# Changing a minibinder against 2-amino-4-hydroxy-6-hydroxymethyldihydropteridine diphosphokinase

The target is 2-amino-4-hydroxy-6-hydroxymethyldihydropteridine diphosphokinase from Bacillota.

Target sequence: MADYYIGLGANLGDRESLLAAAIREIRKIPGLTVSALSSLYETPPWGKTDQPVFYNAVVAVETQLPPERMLHLCLAVEAKLGRVRREKWGARTIDLDILWHRRDVHTAELQIPHPYLTERAFVLVPLCELSPQLPIKGKRASEWLSLLPDAEKIKK

Starting binder: RKEELEEELRKVMEFFIEMQEILLQLVESPGTSPEARRKFIRAAARVRRMRKRAIREFSRALEEQ

Structure prediction before any mutation:
């Protein structure tokens, strides 16, 4: 069981390269160790199958950084990687969501566990790859996943 | 039509990314009080939520093409 689980999502541009860049930026953070990476998963957007797909992964991290600092660092990685020069293909978008931490957080700027953690197969599938027994709101991650009808749509 | 939607999304995303970056620069400024720092992080998180909403809405519009 890691200190944090971070969800990574990309839906524009070269999504595989963007996810790899996000992992590299996370690894550069002082006092933080990436202890596990999930496989890369494809998720269709909003039910339609012929539209751009999301690429999702989960990273497990070990760190003593408090949640507010983690939020700041995730926001900074998003901003750094979301910038695109004008002479190149348009804006790229990468999302880093703090999914889980050993201690719950409920502030104006941050909710941990993530509000949609138990409702989204594209998060629970990669999370369960890393930690199927992770306790979330009184159930294991695998139990939450078993309640979602769309889990079969998430492909590696 | 699709090209117009993608260009509009590109402009909107550039704006939100720039706003998020500026707010984080204020967070990192040596003169920023702890109270101001929290407010700037909160604002950056709000801008992030607006950015995610915009992507969702444009993705829906692209599906309708």
């Amino acid at each position: 069981m890691a200190d944090y689980y971070i969800g990574l999502g990309a839906n524009l541009g070269d999504r595989e390269s963007l996810l790899a860049a996000a992992i590299r930026e996370i690894r550069k953070i002082p006092g933080l160790t990436v202890s596990a990476l999930s496989s890369l998963y494809e998720t269709p957007p909003w039910g339609k199958t012929d539209q751009p797909v999301f690429y999702n992964a989960v990273v497990a991290v070990e760190t003593q950084l408090p949640p507010e600092r983690m939020l700041h660092l995730c926001l900074a990685v998003e901003a750094k990687l979301g910038r695109v020069r004008r002479e190149k293909w348009g804006a790229r978008t990468i999302d880093l969501d703090i999914l889980w931490h050993r201690r719950d957080v409920h502030t104006a700027e941050l909710q941990i566990p993530h509000p949609y953690l138990t409702e989204r197969a594209f998060v629970l599938v990669p999370l369960c790859e890393l930690s199927p027994q992770l306790p979330i709101k009184g159930k294991r991650a695998s139990e939450w996943l078993s309640l979602l009808p769309d889990a079969e749509k998430i492909k590696k | 039509r699709k090209e117009e939607l993608e260009e509009e999304l590109r402009k909107v995303m550039e704006f939100f990314i720039e706003m998020q970056e500026i707010l984080l620069q204020l967070v990192e400024s040596p003169g920023t009080s702890p109270e101001a720092r929290r407010k700037f992080i909160r604002a950056a998180a709000r801008v992030r939520r607006m950015r995610k909403r915009a992507i969702r809405e444009f993705s829906r519009a692209l599906e309708e093409q």

All structures and binding effects described here are predicted by computation, and none has been measured experimentally.

## I to Y at position 17

In the binder's first helix, I17 rests against target A79 and G82. What happens when it becomes tyrosine?

The change is predicted to be advantageous and enters the parent sequence. Y17 lies against target E78, G82, R83 and T93 and hydrogen-bonds to the backbone of I94. Its reach probably helps by connecting a target helix and strand.

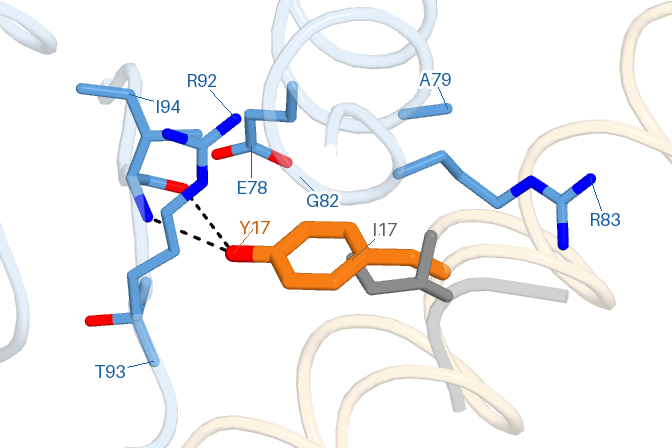
I (gray) to Y (orange) at position 17, with target residues including G82, R83 and I94 in blue. Here and below, any dashes link polar atoms that lie close in one sampled model; only those that persist from model to model count as bonds in the text.

## E to A at position 18

Binder E18 now touches target R83. How does alanine fare in its place?

It is predicted to be tolerated, with no gain, so the parent sequence stays. A18 still touches target R83, suggesting that this contact needs no negative charge.

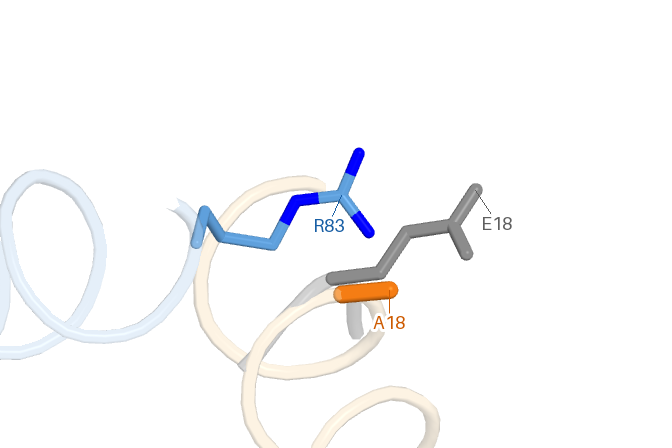
E to A at position 18, beside target R83.

## E to G at position 21

Binder E21 forms a salt bridge with target R83. What if glycine removes the side chain altogether?

The result is a better predicted binder, and G21 is kept. It only grazes target A79 and R83, but binder Y17 now settles against target I94, and binder I41 against target H72. The benefit may come from this adjusted fit.

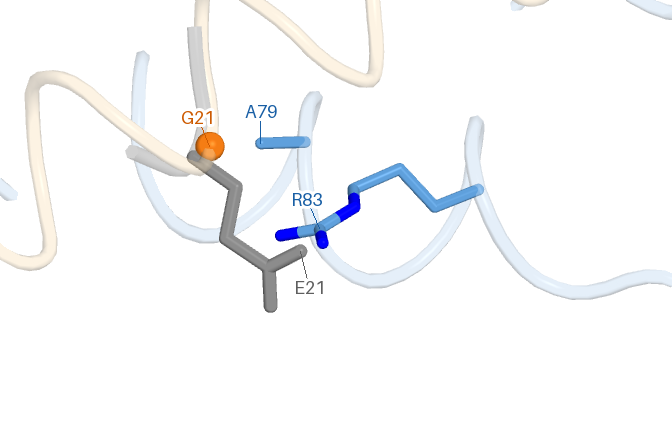
E to G at position 21, near target A79 and R83.

## E to A at position 18, alongside G21

In the new parent sequence, E18 makes a salt bridge with target R83. Does alanine behave differently now?

Predicted binding is again about level, and E18 stays. A18 has no lasting target contact, so the bridge appears dispensable.

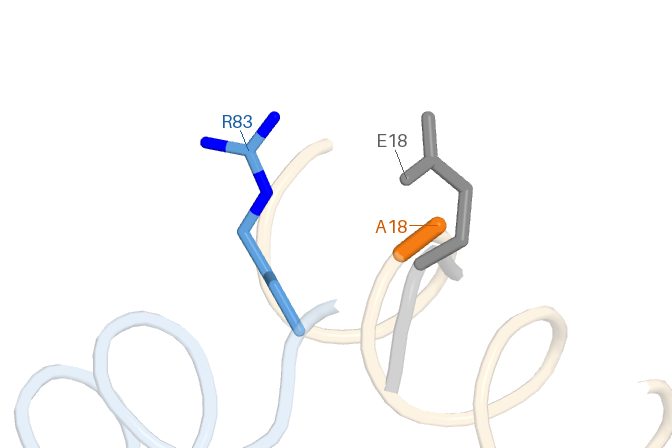
E to A at position 18, with target R83.

## Y to Q at position 17

Binder Y17 contacts target E78, G82, T93 and I94, with a hydrogen bond to the I94 backbone. What does glutamine do here?

It is predicted to be severely damaging and is dropped. No reliable bound arrangement emerges, so there are no new contacts to read. Glutamine can form hydrogen bonds, but presumably lacks the necessary reach and flat surface.

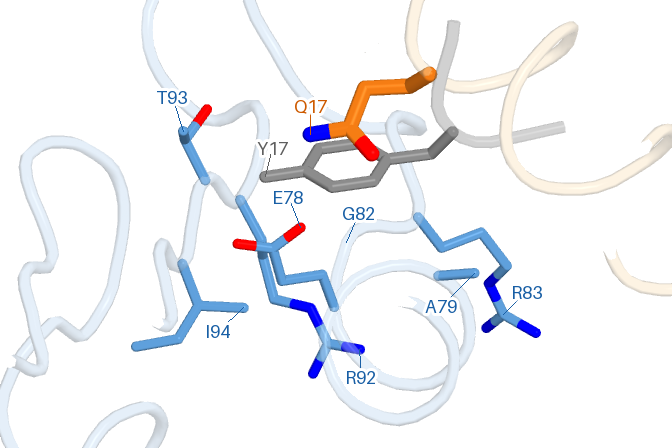
Y to Q at position 17, with target E78, G82, T93 and I94.

## G to A at position 21

Binder G21 makes only faint contact with target A79 and R83. Does alanine's methyl group make a difference?

Predicted binding hardly moves, and G21 remains. A21 touches target R83, while binder I41 loses contact with target H72. Glycine itself does not seem essential.

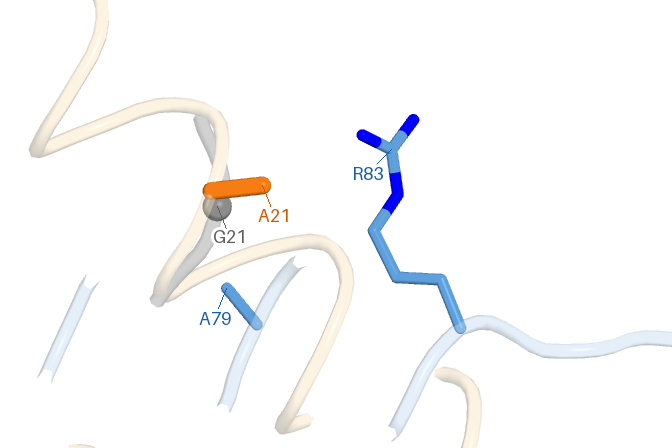
G to A at position 21, near target A79 and R83.

## R to D at position 10 and I to F at position 55

Binder R10 lies against target G90 and A91, while binder I55, in the second helix, touches target T93. What follows when they become aspartate and phenylalanine?

This is a far better predicted binder, and both changes join the parent sequence. D10 forms salt bridges with target R86 and R92 and a backbone hydrogen bond with R85. F55 nestles against target F54, R92 and T93. An acid plausibly suits the arginine cluster, and a ring offers more packing surface, but their contributions cannot be separated.

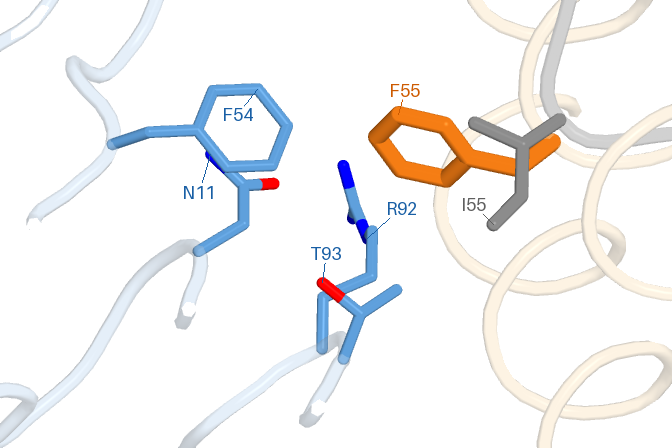
I to F at position 55, with target N11, F54, R92 and T93.

## Q to N at position 20 and F to T at position 55

Binder Q20 hydrogen-bonds to target E78 and the L75 backbone and touches A79. Binder F55 covers target F54, R92 and T93. How do asparagine and threonine compare?

The pair is predicted to be strongly damaging and is discarded. N20 merely brushes target L75 and A79, as T55 does target N11 and T93. Binder D10 also loses its bridge to target R92. Both replacements may be too small, though either could dominate the loss.

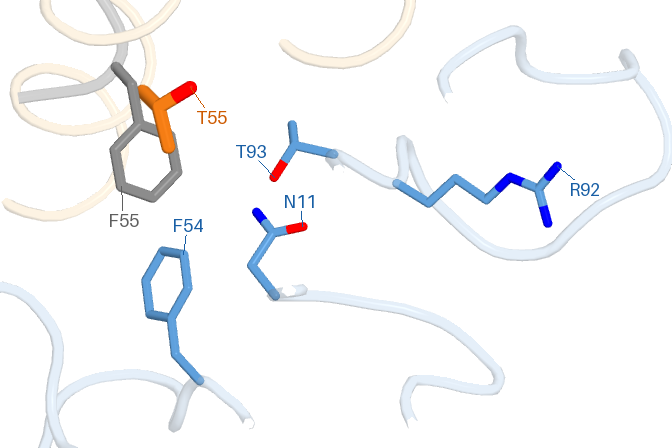
F to T at position 55, with target N11, F54, R92 and T93.

## A to S at position 44

A44, in the binder's second helix, sits just within reach of target L75. What does serine's hydroxyl bring?

It yields a poorer predicted binder, so alanine stays. S44 has similarly little contact with target L75, and the distant binder D10 shifts its contacts. The local contacts do not explain the loss, though serine's polarity or weaker preference for helices might.

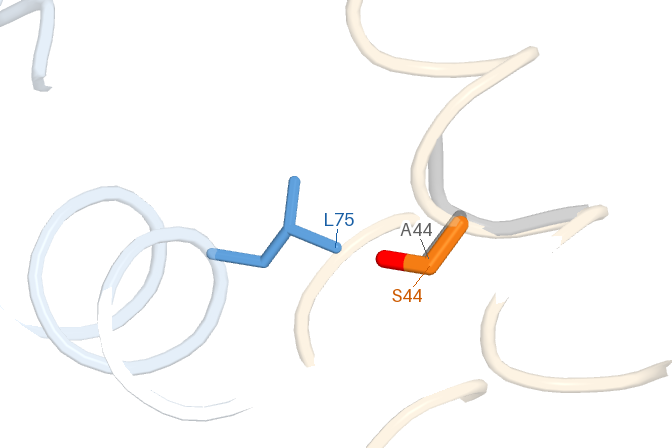
A to S at position 44, beside target L75.

## K to I at position 52

Binder K52 pairs with target D97 but also sits near the positive target R120. What is the effect of uncharged isoleucine?

The change is predicted to be neutral and is not adopted. I52 scarcely meets target D95, and binder R48 loses its bridge to that residue. Lost attraction and relieved repulsion may cancel out.

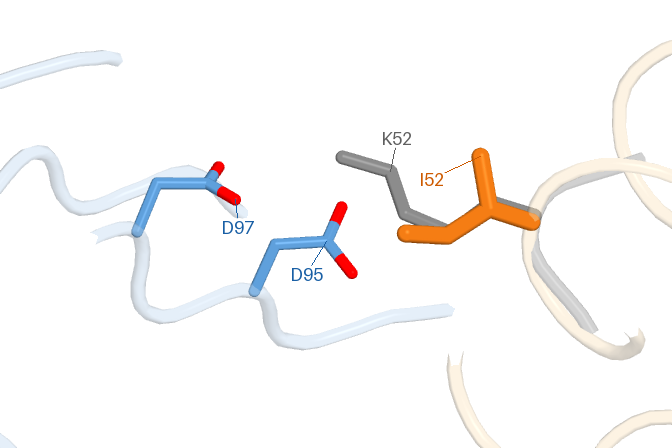
K to I at position 52, near target D95 and D97.

## G to Y at position 21

Binder G21 only skims target A79 and R83. How does a bulky tyrosine fare there?

It is predicted to be tolerated without benefit, leaving the parent sequence unchanged. Y21 leans on both target residues, but other contacts go, including the hydrogen bond from binder E28 to target H72. Local gains may be offset elsewhere.

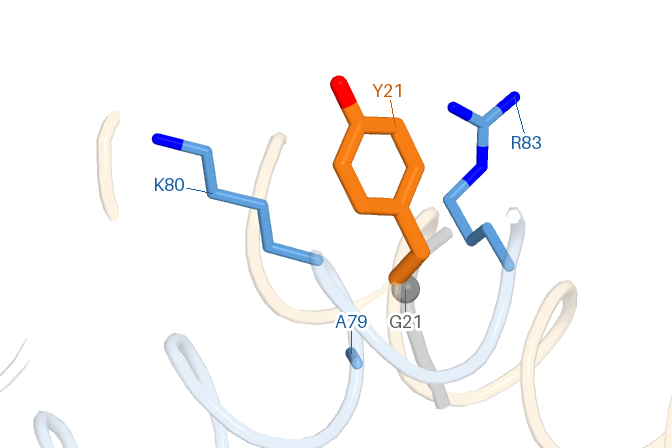
G to Y at position 21, with target A79, K80 and R83.

## D to E at position 10 and R to N at position 48

Binder D10 engages target R85, R86 and R92. Binder R48 bridges to target E78, D95 and D97, touches L75 and hydrogen-bonds to the L96 backbone. What if they become glutamate and asparagine?

The variant is a much poorer predicted binder and is set aside. E10 touches only target A91, while N48 keeps contact with target L75 and hydrogen-bonds to E78. Losing salt bridges at both sites is the likely cause, with neither change tested alone.

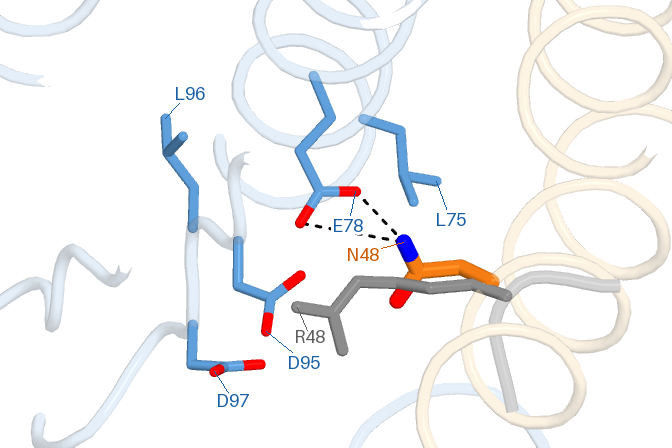
R to N at position 48, with target L75, E78, D95, L96 and D97.

## I to M at position 41 and E to I at position 64

Binder I41 sits against target L71 and H72, while E64, near the binder's end, has no stable partner. What do methionine and isoleucine do in their places?

Together they are predicted to be damaging, and neither is kept. M41 retains the same partners, I64 grazes target Q51, and contacts around binder D10 rearrange. None of this clearly explains the loss or assigns it to one change.

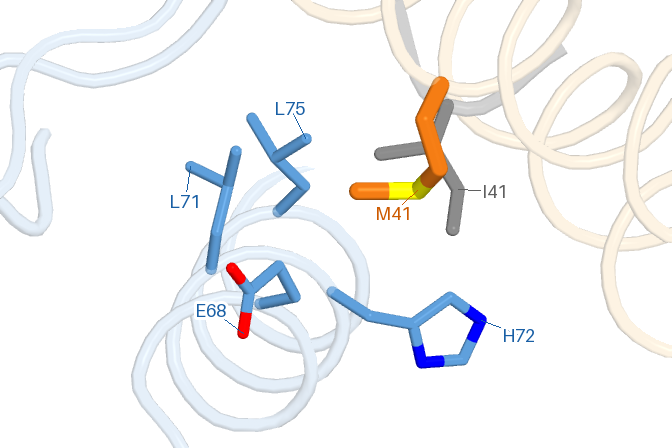
I to M at position 41, with target E68, L71, H72 and L75.

## L to I at position 9

Binder L9 rests on target R92. Does isoleucine's different branching matter?

Predicted binding is essentially unchanged, so L9 stays. I9 also meets target R92, suggesting that either hydrophobic shape serves.

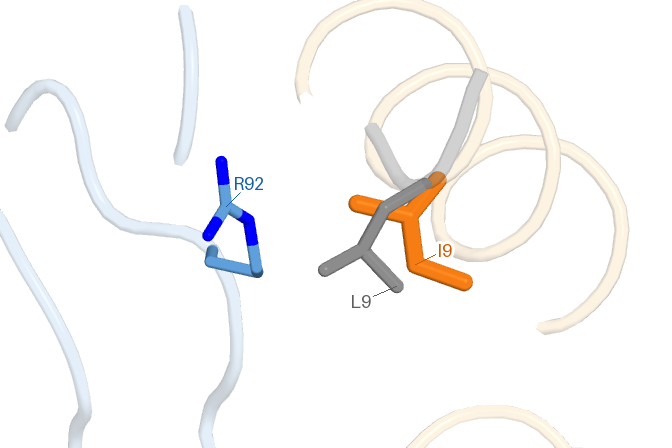
L to I at position 9, beside target R92.

## E to R at position 14

Binder E14 lightly touches target R85. What comes of reversing its charge with arginine?

The change gives a poorer predicted binder and is rejected. R14 contacts target R83 and R85 and hydrogen-bonds to the G82 backbone, but binder D10 loses its hydrogen bond with target R85 and its bridge to R92. Another positive charge among these arginines probably costs more than the new contacts return.

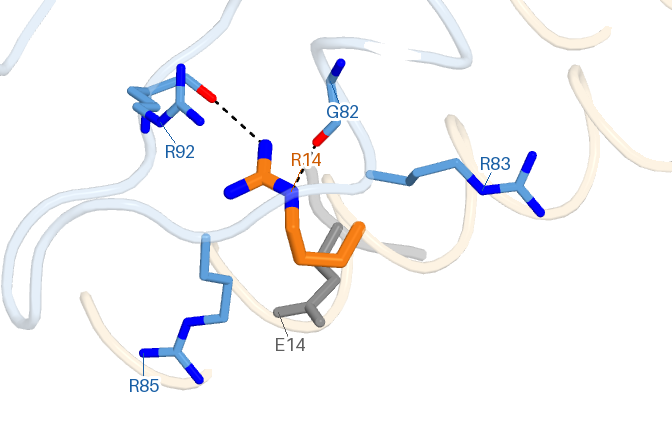
E to R at position 14, with target G82, R83, R85 and R92.

## Y to Q at position 17 and K to Y at position 52

Binder Y17 contacts target G82, R83, R85 and I94, and binder K52 bridges to target D97. What happens with glutamine at 17 and tyrosine at 52?

The combination is predicted to be highly damaging and is not retained. The binder can no longer be placed with confidence. Glutamine at 17 had that effect alone in an earlier parent sequence, making it the likely cause.

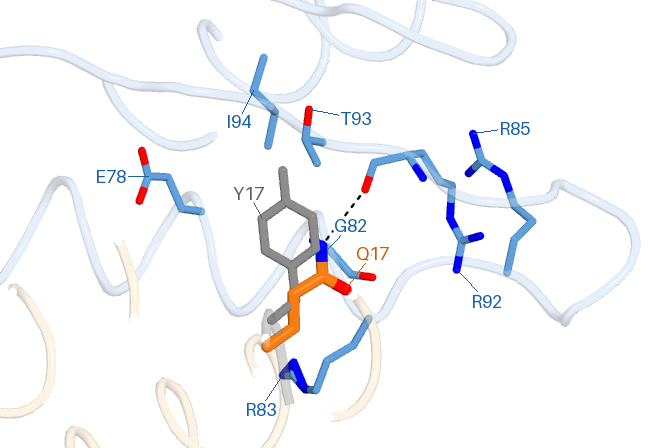
Y to Q at position 17, with target G82, R83, R85 and I94.

## The changes taken together

The best design combines R to D at position 10, I to Y at position 17, E to G at position 21 and I to F at position 55. It is a far better predicted binder than the starting sequence, with a confidently modelled interface.

Its sequence: RKEELEEELDKVMEFFYEMQGILLQLVESPGTSPEARRKFIRAAARVRRMRKRAFREFSRALEEQ

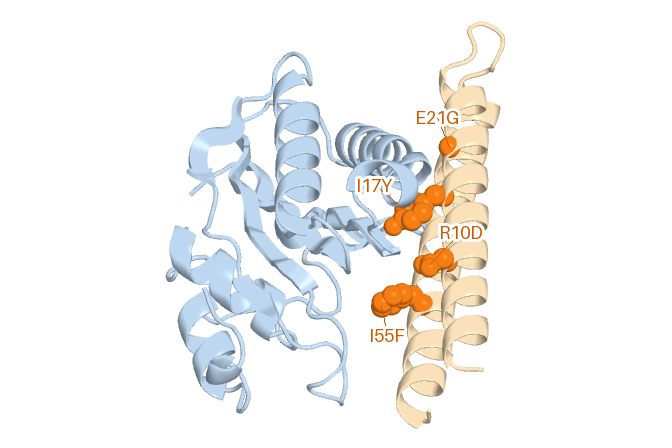
The whole complex, with the target pale blue, the binder pale orange and the changed side chains as orange spheres.

## What this target wants from a binder

The predictions most clearly favor tyrosine at binder position 17, lying along the target helix near G82 and hydrogen-bonding to the I94 backbone. They also favor aspartate at 10 facing target R86 and R92, phenylalanine at 55 against target F54, R92 and T93, arginine at 48 among target E78, D95 and D97, and glutamine at 20 reaching the target L75 backbone. Those four preferences rest on paired changes, so each is less certain individually.

Other binder positions look permissive: 9 accepts isoleucine, 18 alanine and 52 isoleucine. At 21, glycine, alanine and tyrosine fare similarly, while glutamate trails glycine despite its salt bridge.

The predictions disfavor glutamine at 17, arginine at 14 and serine at 44, along with the pairs N20 with T55, E10 with N48, and M41 with I64. Overall, they favor aromatic packing against the target's strands and charges matched to its arginine cluster and acidic patch, and they do not reliably reward an extra contact alone.